Substitutions in a nanobody designed against a Mesorhizobium glutaredoxin

The target is a glutaredoxin from an unclassified Mesorhizobium, possibly one domain of the protein: MRKIEIYGRQGCTPCANAKKFCAEHGFNFVYRDVIEDPQARAEMLARNPKATTVPQIFIGDTLVGGYAELSGRPLNELQQMIGE

The starting binder is a 125-residue nanobody: QVQLVESGGGLVQAGGSLRLSCAASGRTLSDDFVGWFRQAPGKEREFVAAIVFSSGSTYYADSVKGRFTISRDNAKNTVYLQMNSLKPEDTAVYYCAADVRDSDSYDPYSLFDYWGQGTQVTVSS

The two are predicted to dock like this:
Amino acid sequence: MRKIEIYGRQGCTPCANAKKFCAEHGFNFVYRDVIEDPQARAEMLARNPKATTVPQIFIGDTLVGGYAELSGRPLNELQQMIGE
Amino acid sequence: QVQLVESGGGLVQAGGSLRLSCAASGRTLSDDFVGWFRQAPGKEREFVAAIVFSSGSTYYADSVKGRFTISRDNAKNTVYLQMNSLKPEDTAVYYCAADVRDSDSYDPYSLFDYWGQGTQVTVSS
């Protein structure tokens, strides 16, 4: 069972929306603040070297993208990516 | 306001070395997160290495670990990228970028607020 990882920061509305989206649908997630934790920022950049904005959202090793990409996917596809 | 100017690029043989410099002006870098990115022709820009200017903590993309070293000189307000064991796939324009923690440049979506113009690195086989 794969987890959702959200790399984000305070003051980022799409980052907050991604957390709300996961909570509303009962998806377990881990939130990493890339300002408070420079290791998390470096890890995010290593996982997606093209990233220039937040949020960056992963399911397991798979990059989903930002909030629009997460919330725009059919829920059954997200559930299959999580492995339920 | 921060201005970033890269230098030190050039043509080098595979296996060779180059040292890039990123000189910052406009304000003294402090707790800032400063990084190097690169963009090869026809490819998207990618992360190379980063340093937290105050602490000296460093971070590297997997493709460059063990070959590249990022460092800083606080007195010169400058970040360096030492590139060793260069390969043809390292050929790219190298950009310096900074996330400067002040209210005038703050954008909660962007990871880096300031970018240099880039310096060309060409590695021949």
């Amino acid at each position: 069972m794969r987890k959702i990882e959200i790399y984000g920061r305070q003051g980022c509305t799409p980052c907050a929306n991604a957390k709300k989206f996961c909570a509303e649908h009962g998806f377990n997630f881990v939130y990493r603040d890339v300002i408070e934790d420079p290791q998390a920022r470096a890890e995010m950049l290593a996982r997606n070297p093209k990233a220039t904005t937040v949020p960056q959202i992963f399911i397991g090793d798979t990059l989903v993208g930002g909030y629009a990409e997460l919330s725009g996917r059919p829920l059954n596809e997200l559930q299959q990516m999580i492995g339920e | 306001q921060v201005q970033l100017v890269e230098s030190g690029g050039g043509l080098v043989q595979a296996g060779g070395s180059l040292r890039l410099s990123c000189a910052a002006s406009g304000r003294t870098l402090s707790d800032d997160f400063v990084g190097w990115f690169r963009q090869a022709p026809g490819k998207e820009r990618e992360f190379v290495a980063a340093i937290v200017f105050s602490s000296g903590s460093t971070y590297y993309a997997d493709s460059v670990k063990g070959r590249f070293t990022i460092s800083r000189d606080n007195a010169k307000n400058t970040v360096y990228l030492q590139m060793n064991s260069l390969k043809p796939e390292d050929t790219a324009v190298y950009y310096c970028a900074a996330d400067v923690r002040d209210s005038d440049s703050y954008d909660p979506y962007s990871l880096f607020d300031y970018w240099g113009q880039g310096t060309q690195v060409t590695v021949s086989s």

The site comprises the target's helical stretch from P38 to A46 and nearby loops, including R9 to C12 with the adjoining P14, V34 to E36, and P49 to V54. Numbering is sequential along each chain rather than by an antibody scheme, and substitutions always refer to the binder. Nothing here was made or measured: all structures and binding effects are computed.

The first candidate is Y59I/D99P/Y109L/D113Y. Initially, Y59 in CDR2 rests on target Q39 and A42. In CDR3, D99 forms a salt bridge with target R41, Y109 lies against target C12 and P14 with a backbone hydrogen bond to V54, and D113 has no steady partner. The predicted effect is positive, and all four substitutions enter the running best. I59 meets target A42 and E43, P99 touches R41 without the salt bridge, and L109 keeps the tyrosine's contacts. Y113 hydrogen-bonds to target R41 and covers R41 and L45. That added packing may outweigh the lost charge pair, though no substitution is isolated.

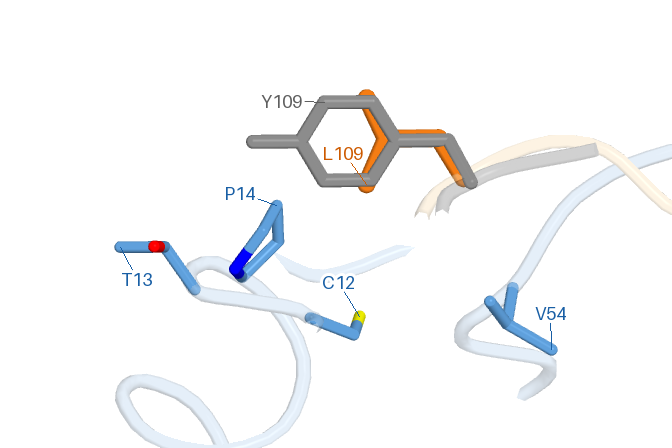
Y109L beside target C12, P14 and V54, with the old side chain gray, the new one orange and target residues blue. In every panel, a dashed line is a polar contact in that particular model; only those that persist from model to model count as bonds in the text.

Next, D102Y/L109R/L111Q/Y113F alters CDR3. D102 pairs with target R9, and L111 nestles among target R41, M44 and V54 with a backbone hydrogen bond to T52; L109 and Y113 sit as just described. This candidate comes out behind in the prediction. The pose shifts, and although Y102 gains contacts around target Q10 and D33, positions 109 and 111 lose their backbone bonds to V54 and T52. R109 also ends up near the like charge of target R9. Polar side chains probably suit these largely nonpolar spots poorly.

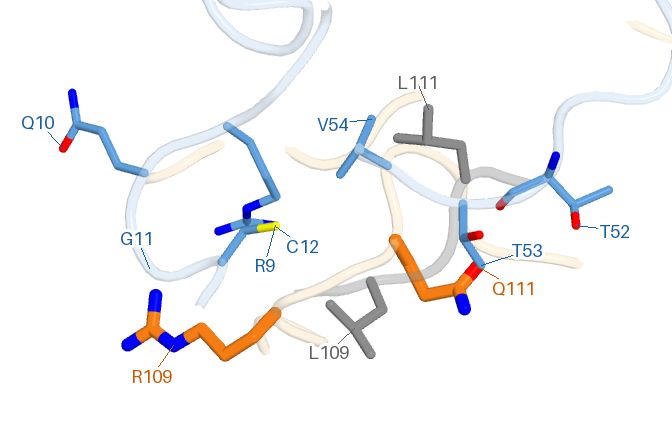
L111Q and L109R with target R9, C12, T52 and V54.

In D32S/S110K, the CDR1 aspartate has no steady contact, and the CDR3 serine only grazes target T52 and T53. The candidate is predicted to bind better and becomes the running best. S32 brushes target P38, and K110 remains as peripheral as the serine. Elsewhere, binder E44 gains contact with target K50, and binder D102 with target I35. These small changes do not clearly explain the gain.

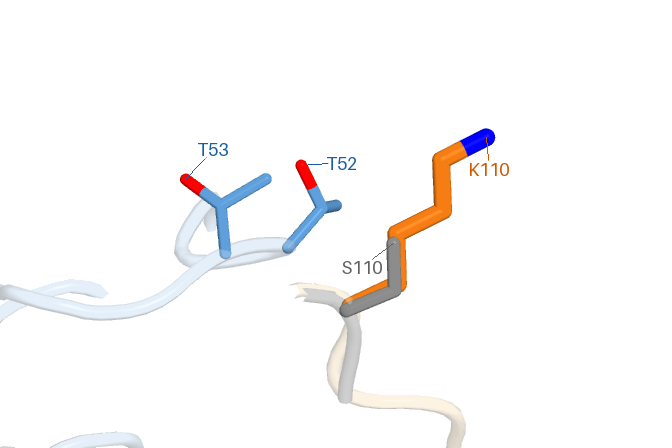
S110K next to target T52 and T53.

F33P/S57N/L109V/L111F replaces both CDR3 leucines, along with F33 in CDR1, which lies on target R41, A42 and L45, and S57 in CDR2, which hydrogen-bonds to target Q39. The predicted effect is strongly negative. No reliable binding arrangement emerges, so new contacts cannot be read. Losing the ring at 33 or crowding position 111 could be responsible.

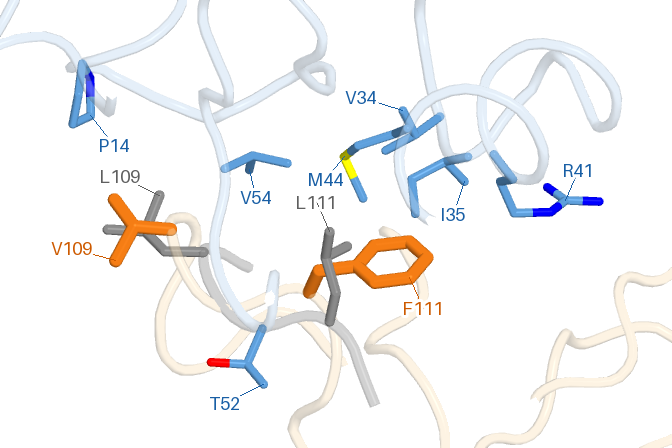
L111F and L109V with target P14, R41, M44 and V54.

D31L/S54R/P108S/L111Y combines three marginal positions with a well-packed one. Binder D31 and S54 skim target P38, and P108 skims target R9, G11 and V54, while L111 sits among target V34, R41, M44 and V54. The candidate falls far behind in the prediction, with no dependable pose. Tyrosine may be too bulky for the leucine's space, but the other substitutions may contribute.

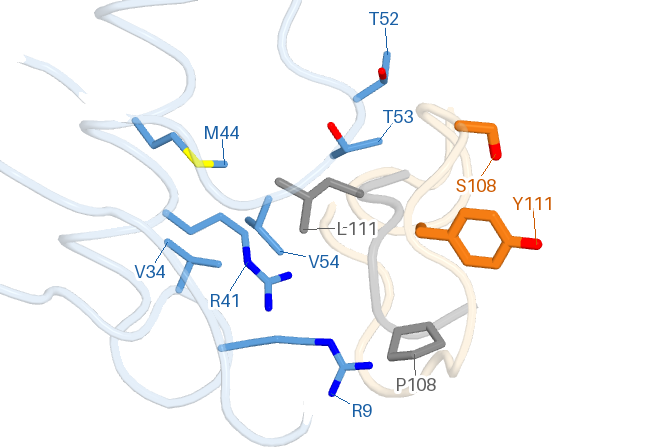
L111Y and P108S with target R9, R41, M44 and V54.

D31Y/F33K is confined to CDR1, changing the light contact with target P38 and the ring against target R41, A42 and L45. Predicted binding is much worse, and the binder cannot be placed with confidence. Lysine would plausibly give up aromatic packing while bringing positive charge near target R41.

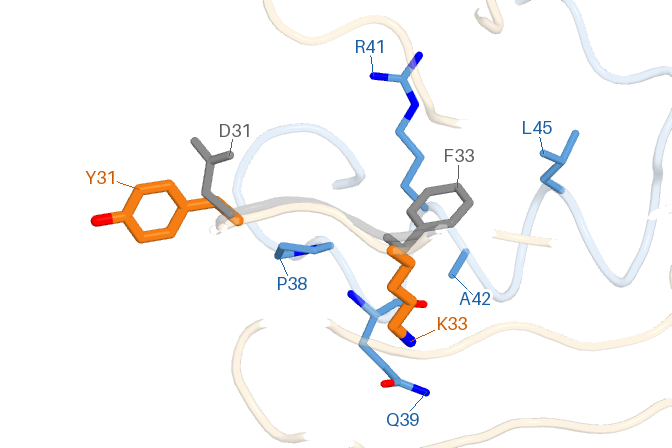
F33K and D31Y, overlaid on the earlier pose, with target P38, R41, A42 and L45.

The candidate V52I/I59Y/L109F/Y113F changes binder V52, which touches target P38 and Q39, and I59, which touches target A42 and E43. It also changes L109 over target C12 and P14, and Y113 over target R41 and L45. The prediction puts it far behind. The pose is uncertain, and these fairly conservative substitutions offer no obvious single cause.

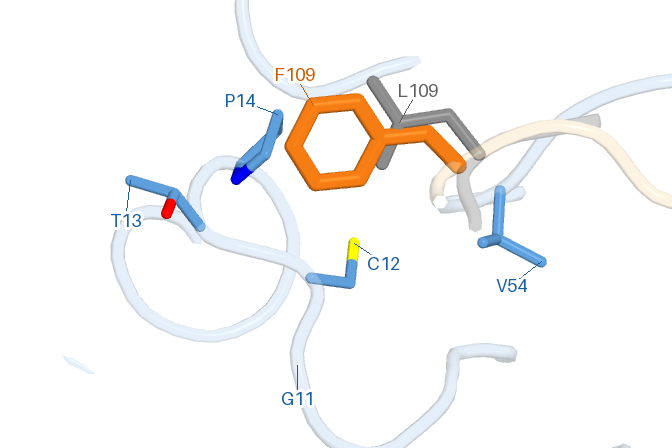
L109F near target C12, P14 and V54.

F33T/L111I exchanges the ring on the target helix and the leucine against target M44 and V54. Its predicted effect is strongly negative, again without a trustworthy pose. Threonine would cover less of the helix, and isoleucine branches closer to the backbone than leucine, so either might disturb the fit.

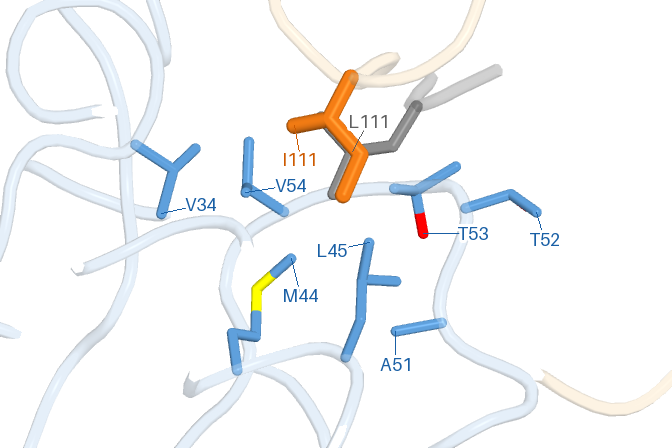
L111I among target V34, M44, T52 and V54.

F33H/S54R/L109E/L111Y alters the same two positions, plus binder S54 near target P38 and L109 on target C12 and P14. It is predicted to bind much worse, and no convincing complex forms. Making three hydrophobic contacts more polar at once is a likely reason.

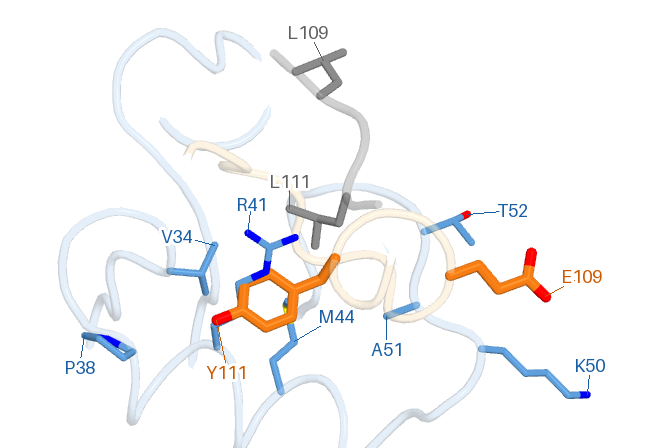
L111Y and L109E, overlaid on the earlier pose, with target V34, R41, M44 and T52.

In P99E/L111I, both original residues touch target R41, and the leucine also reaches M44 and V54. The candidate comes out far behind in the prediction, with its placement unresolved. Glutamate could in principle pair with the arginine, but losing proline's rigidity or leucine's shape may matter more.

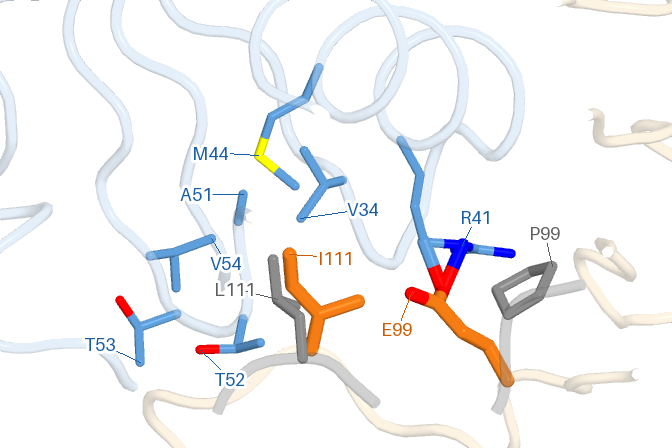
L111I and P99E with target R41, M44 and V54.

I59Y alone restores the starting residue where isoleucine contacts target A42 and E43. The predicted effect is strongly positive, and this becomes the running best. Y59 keeps both contacts and also reaches target Q39, packing against it and forming a hydrogen bond. A long ring with a hydroxyl appears to suit this partly polar helix face. The result suggests that the first candidate advanced despite Y59I, and that V52I/I59Y/L109F/Y113F was held back by its other substitutions.

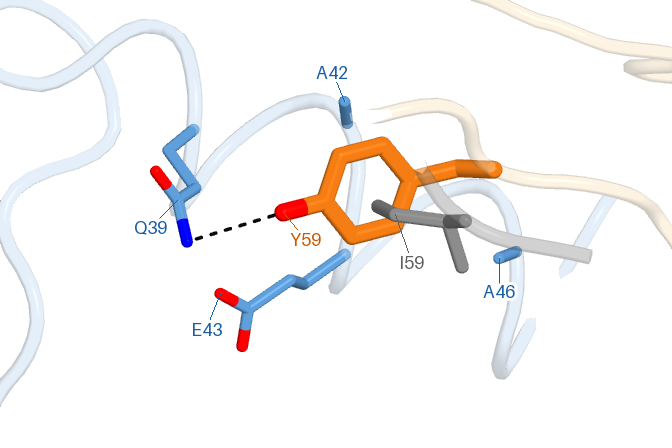
I59Y against target Q39, A42 and E43.

L109Y/Y113D restores two other starting residues, replacing the leucine on target C12 and P14 and the tyrosine on target R41 and L45. This candidate is predicted to bind much worse. Y109 keeps the backbone bond to target V54 but leaves P14, and D113 finds no steady partner. Binder V100 and R101 also lose hydrogen bonds to target R41 and I35, suggesting a more loosely seated CDR3.

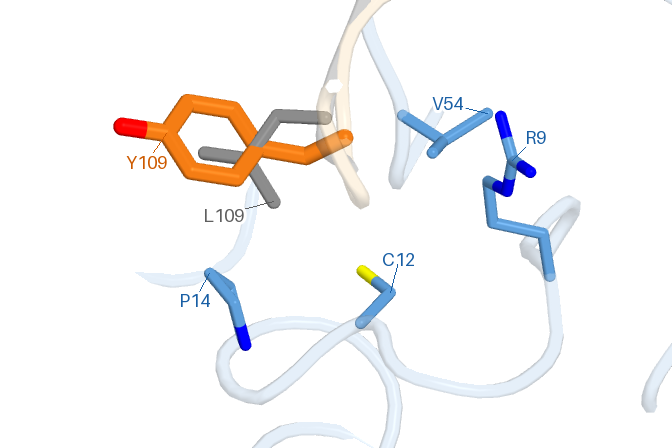
L109Y with target C12, P14 and V54.

Y113Q changes only the ring that covers target R41 and L45. It lands far behind in the prediction. Q113 makes no lasting contact, and binder V100 again loses its bond to target R41, although binder F112 picks up target L45. This isolated substitution supports the value of Y113, whose flat ring probably both packs on the target and steadies the loop.

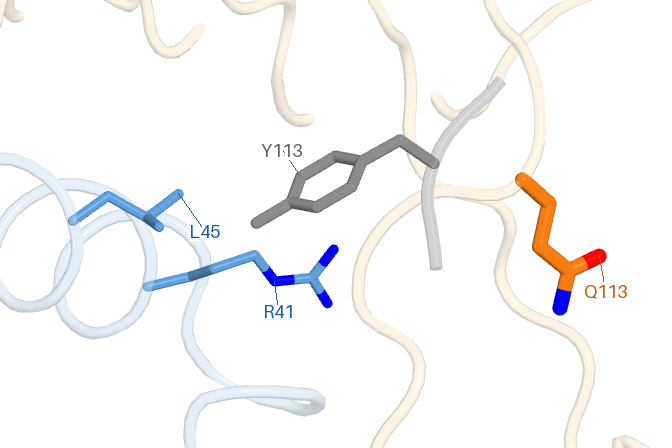
Y113Q beside target R41 and L45.

V100D/L111I replaces the valine whose backbone hydrogen-bonds to target R41 and the leucine enclosed by target R41, M44 and T52 to V54. The effect on predicted binding is strongly negative. I111 retains the leucine's contacts, whereas D100 only brushes target I35, and the backbone bonds from positions 100 and 112 to target R41 disappear. This points toward V100D, without clearing L111I.

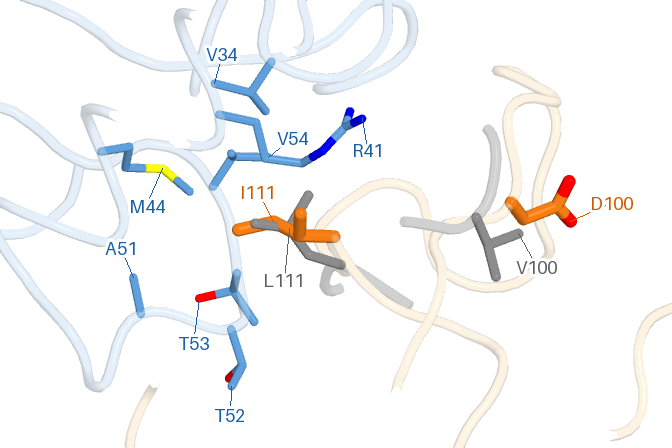
L111I and V100D with target R41, M44, T52 and V54.

P99A/Y113R changes two residues that lean on target R41, the tyrosine also touching L45. Binding is predicted to be much worse, and no pose is well supported. Alanine may loosen the loop, while a second arginine could repel target R41.

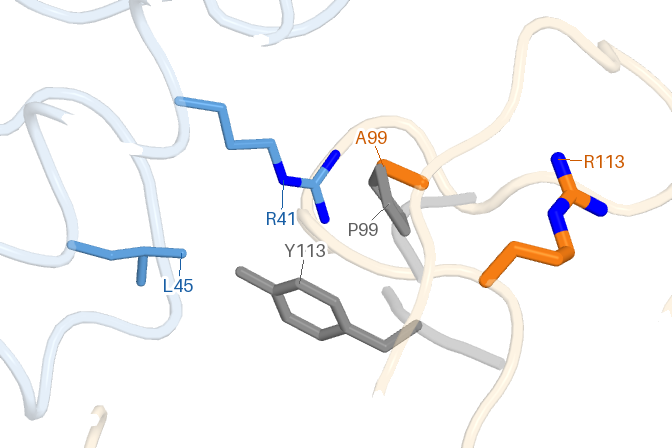
Y113R and P99A, overlaid on the earlier pose, with target R41 and L45.

V100I/Y113W enlarges the valine bonded through its backbone to target R41 and the ring lying over R41 and L45. The prediction leaves it far behind, without a settled pose. Both positions keep their chemical character, so limited room is a possible explanation.

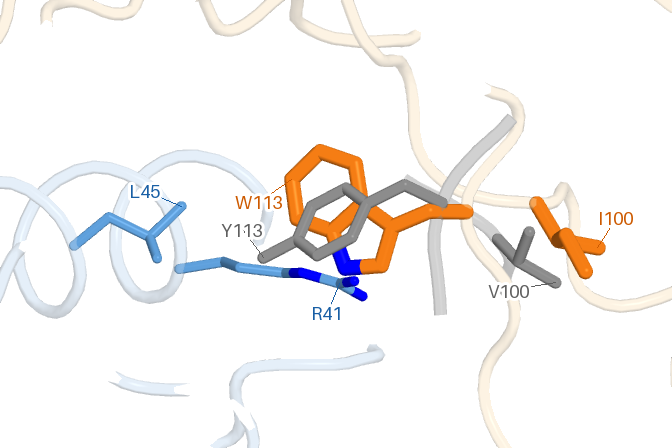
V100I and Y113W, overlaid on the earlier pose, with target R41 and L45.

K110P/L111I alters the lysine that grazes target T52 and T53 and the leucine whose backbone bonds to target T52. The predicted effect is strongly negative, and the binding arrangement is unclear. Proline may distort the backbone between the two hydrogen-bonded positions, 109 and 111, though isoleucine could share the blame.

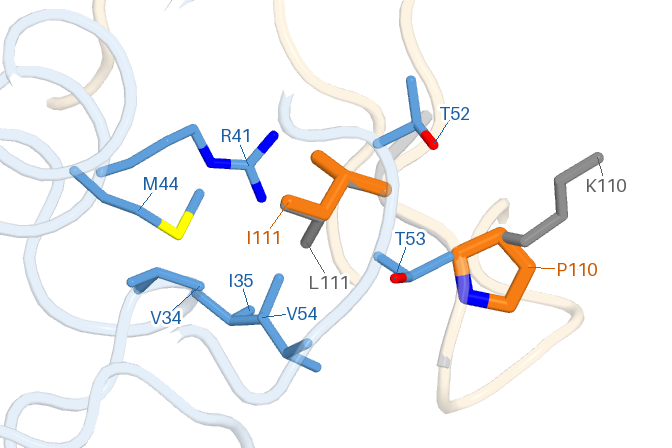
L111I and K110P with target M44, T52, T53 and V54.

The best design overall is the one reached with I59Y. It differs from the start by D32S/D99P/Y109L/S110K/D113Y and is predicted to bind much better, with a confidently modelled interface.

Its sequence is: QVQLVESGGGLVQAGGSLRLSCAASGRTLSDSFVGWFRQAPGKEREFVAAIVFSSGSTYYADSVKGRFTISRDNAKNTVYLQMNSLKPEDTAVYYCAAPVRDSDSYDPLKLFYYWGQGTQVTVSS

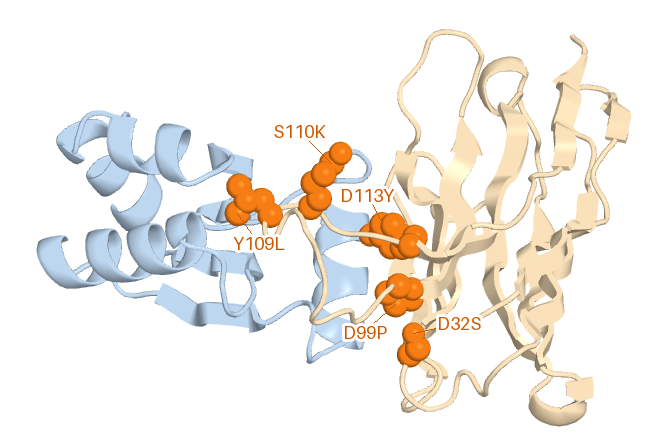
The final complex, with the target pale blue, the binder pale orange and side chains that differ from the start as orange spheres.

The predictions favor aromatic coverage of the target helix. Single substitutions give the clearest support for binder Y59, reaching target Q39, and Y113, lying over target R41 and L45. Binder F33 covers target P38, R41 and A42, and framework F47 extends the interface to target L45, A46 and P49. In CDR3, the favored arrangement has leucine at 109 against target C12 and P14 and leucine at 111 against target M44 and V54, with backbone bonds to V54 and T52 respectively. Target R41 is held by packing, including from P99, and by backbone bonds from V100 and F112, without the original salt bridge.

The predictions disfavor shortening Y59 to isoleucine or replacing the ring at 113 with glutamine. Charged residues at 100, 109 or 113, proline at 110 and every tested replacement of F33 or L111 also accompany worse predicted binding, although these were tried only in combination and their individual costs remain uncertain.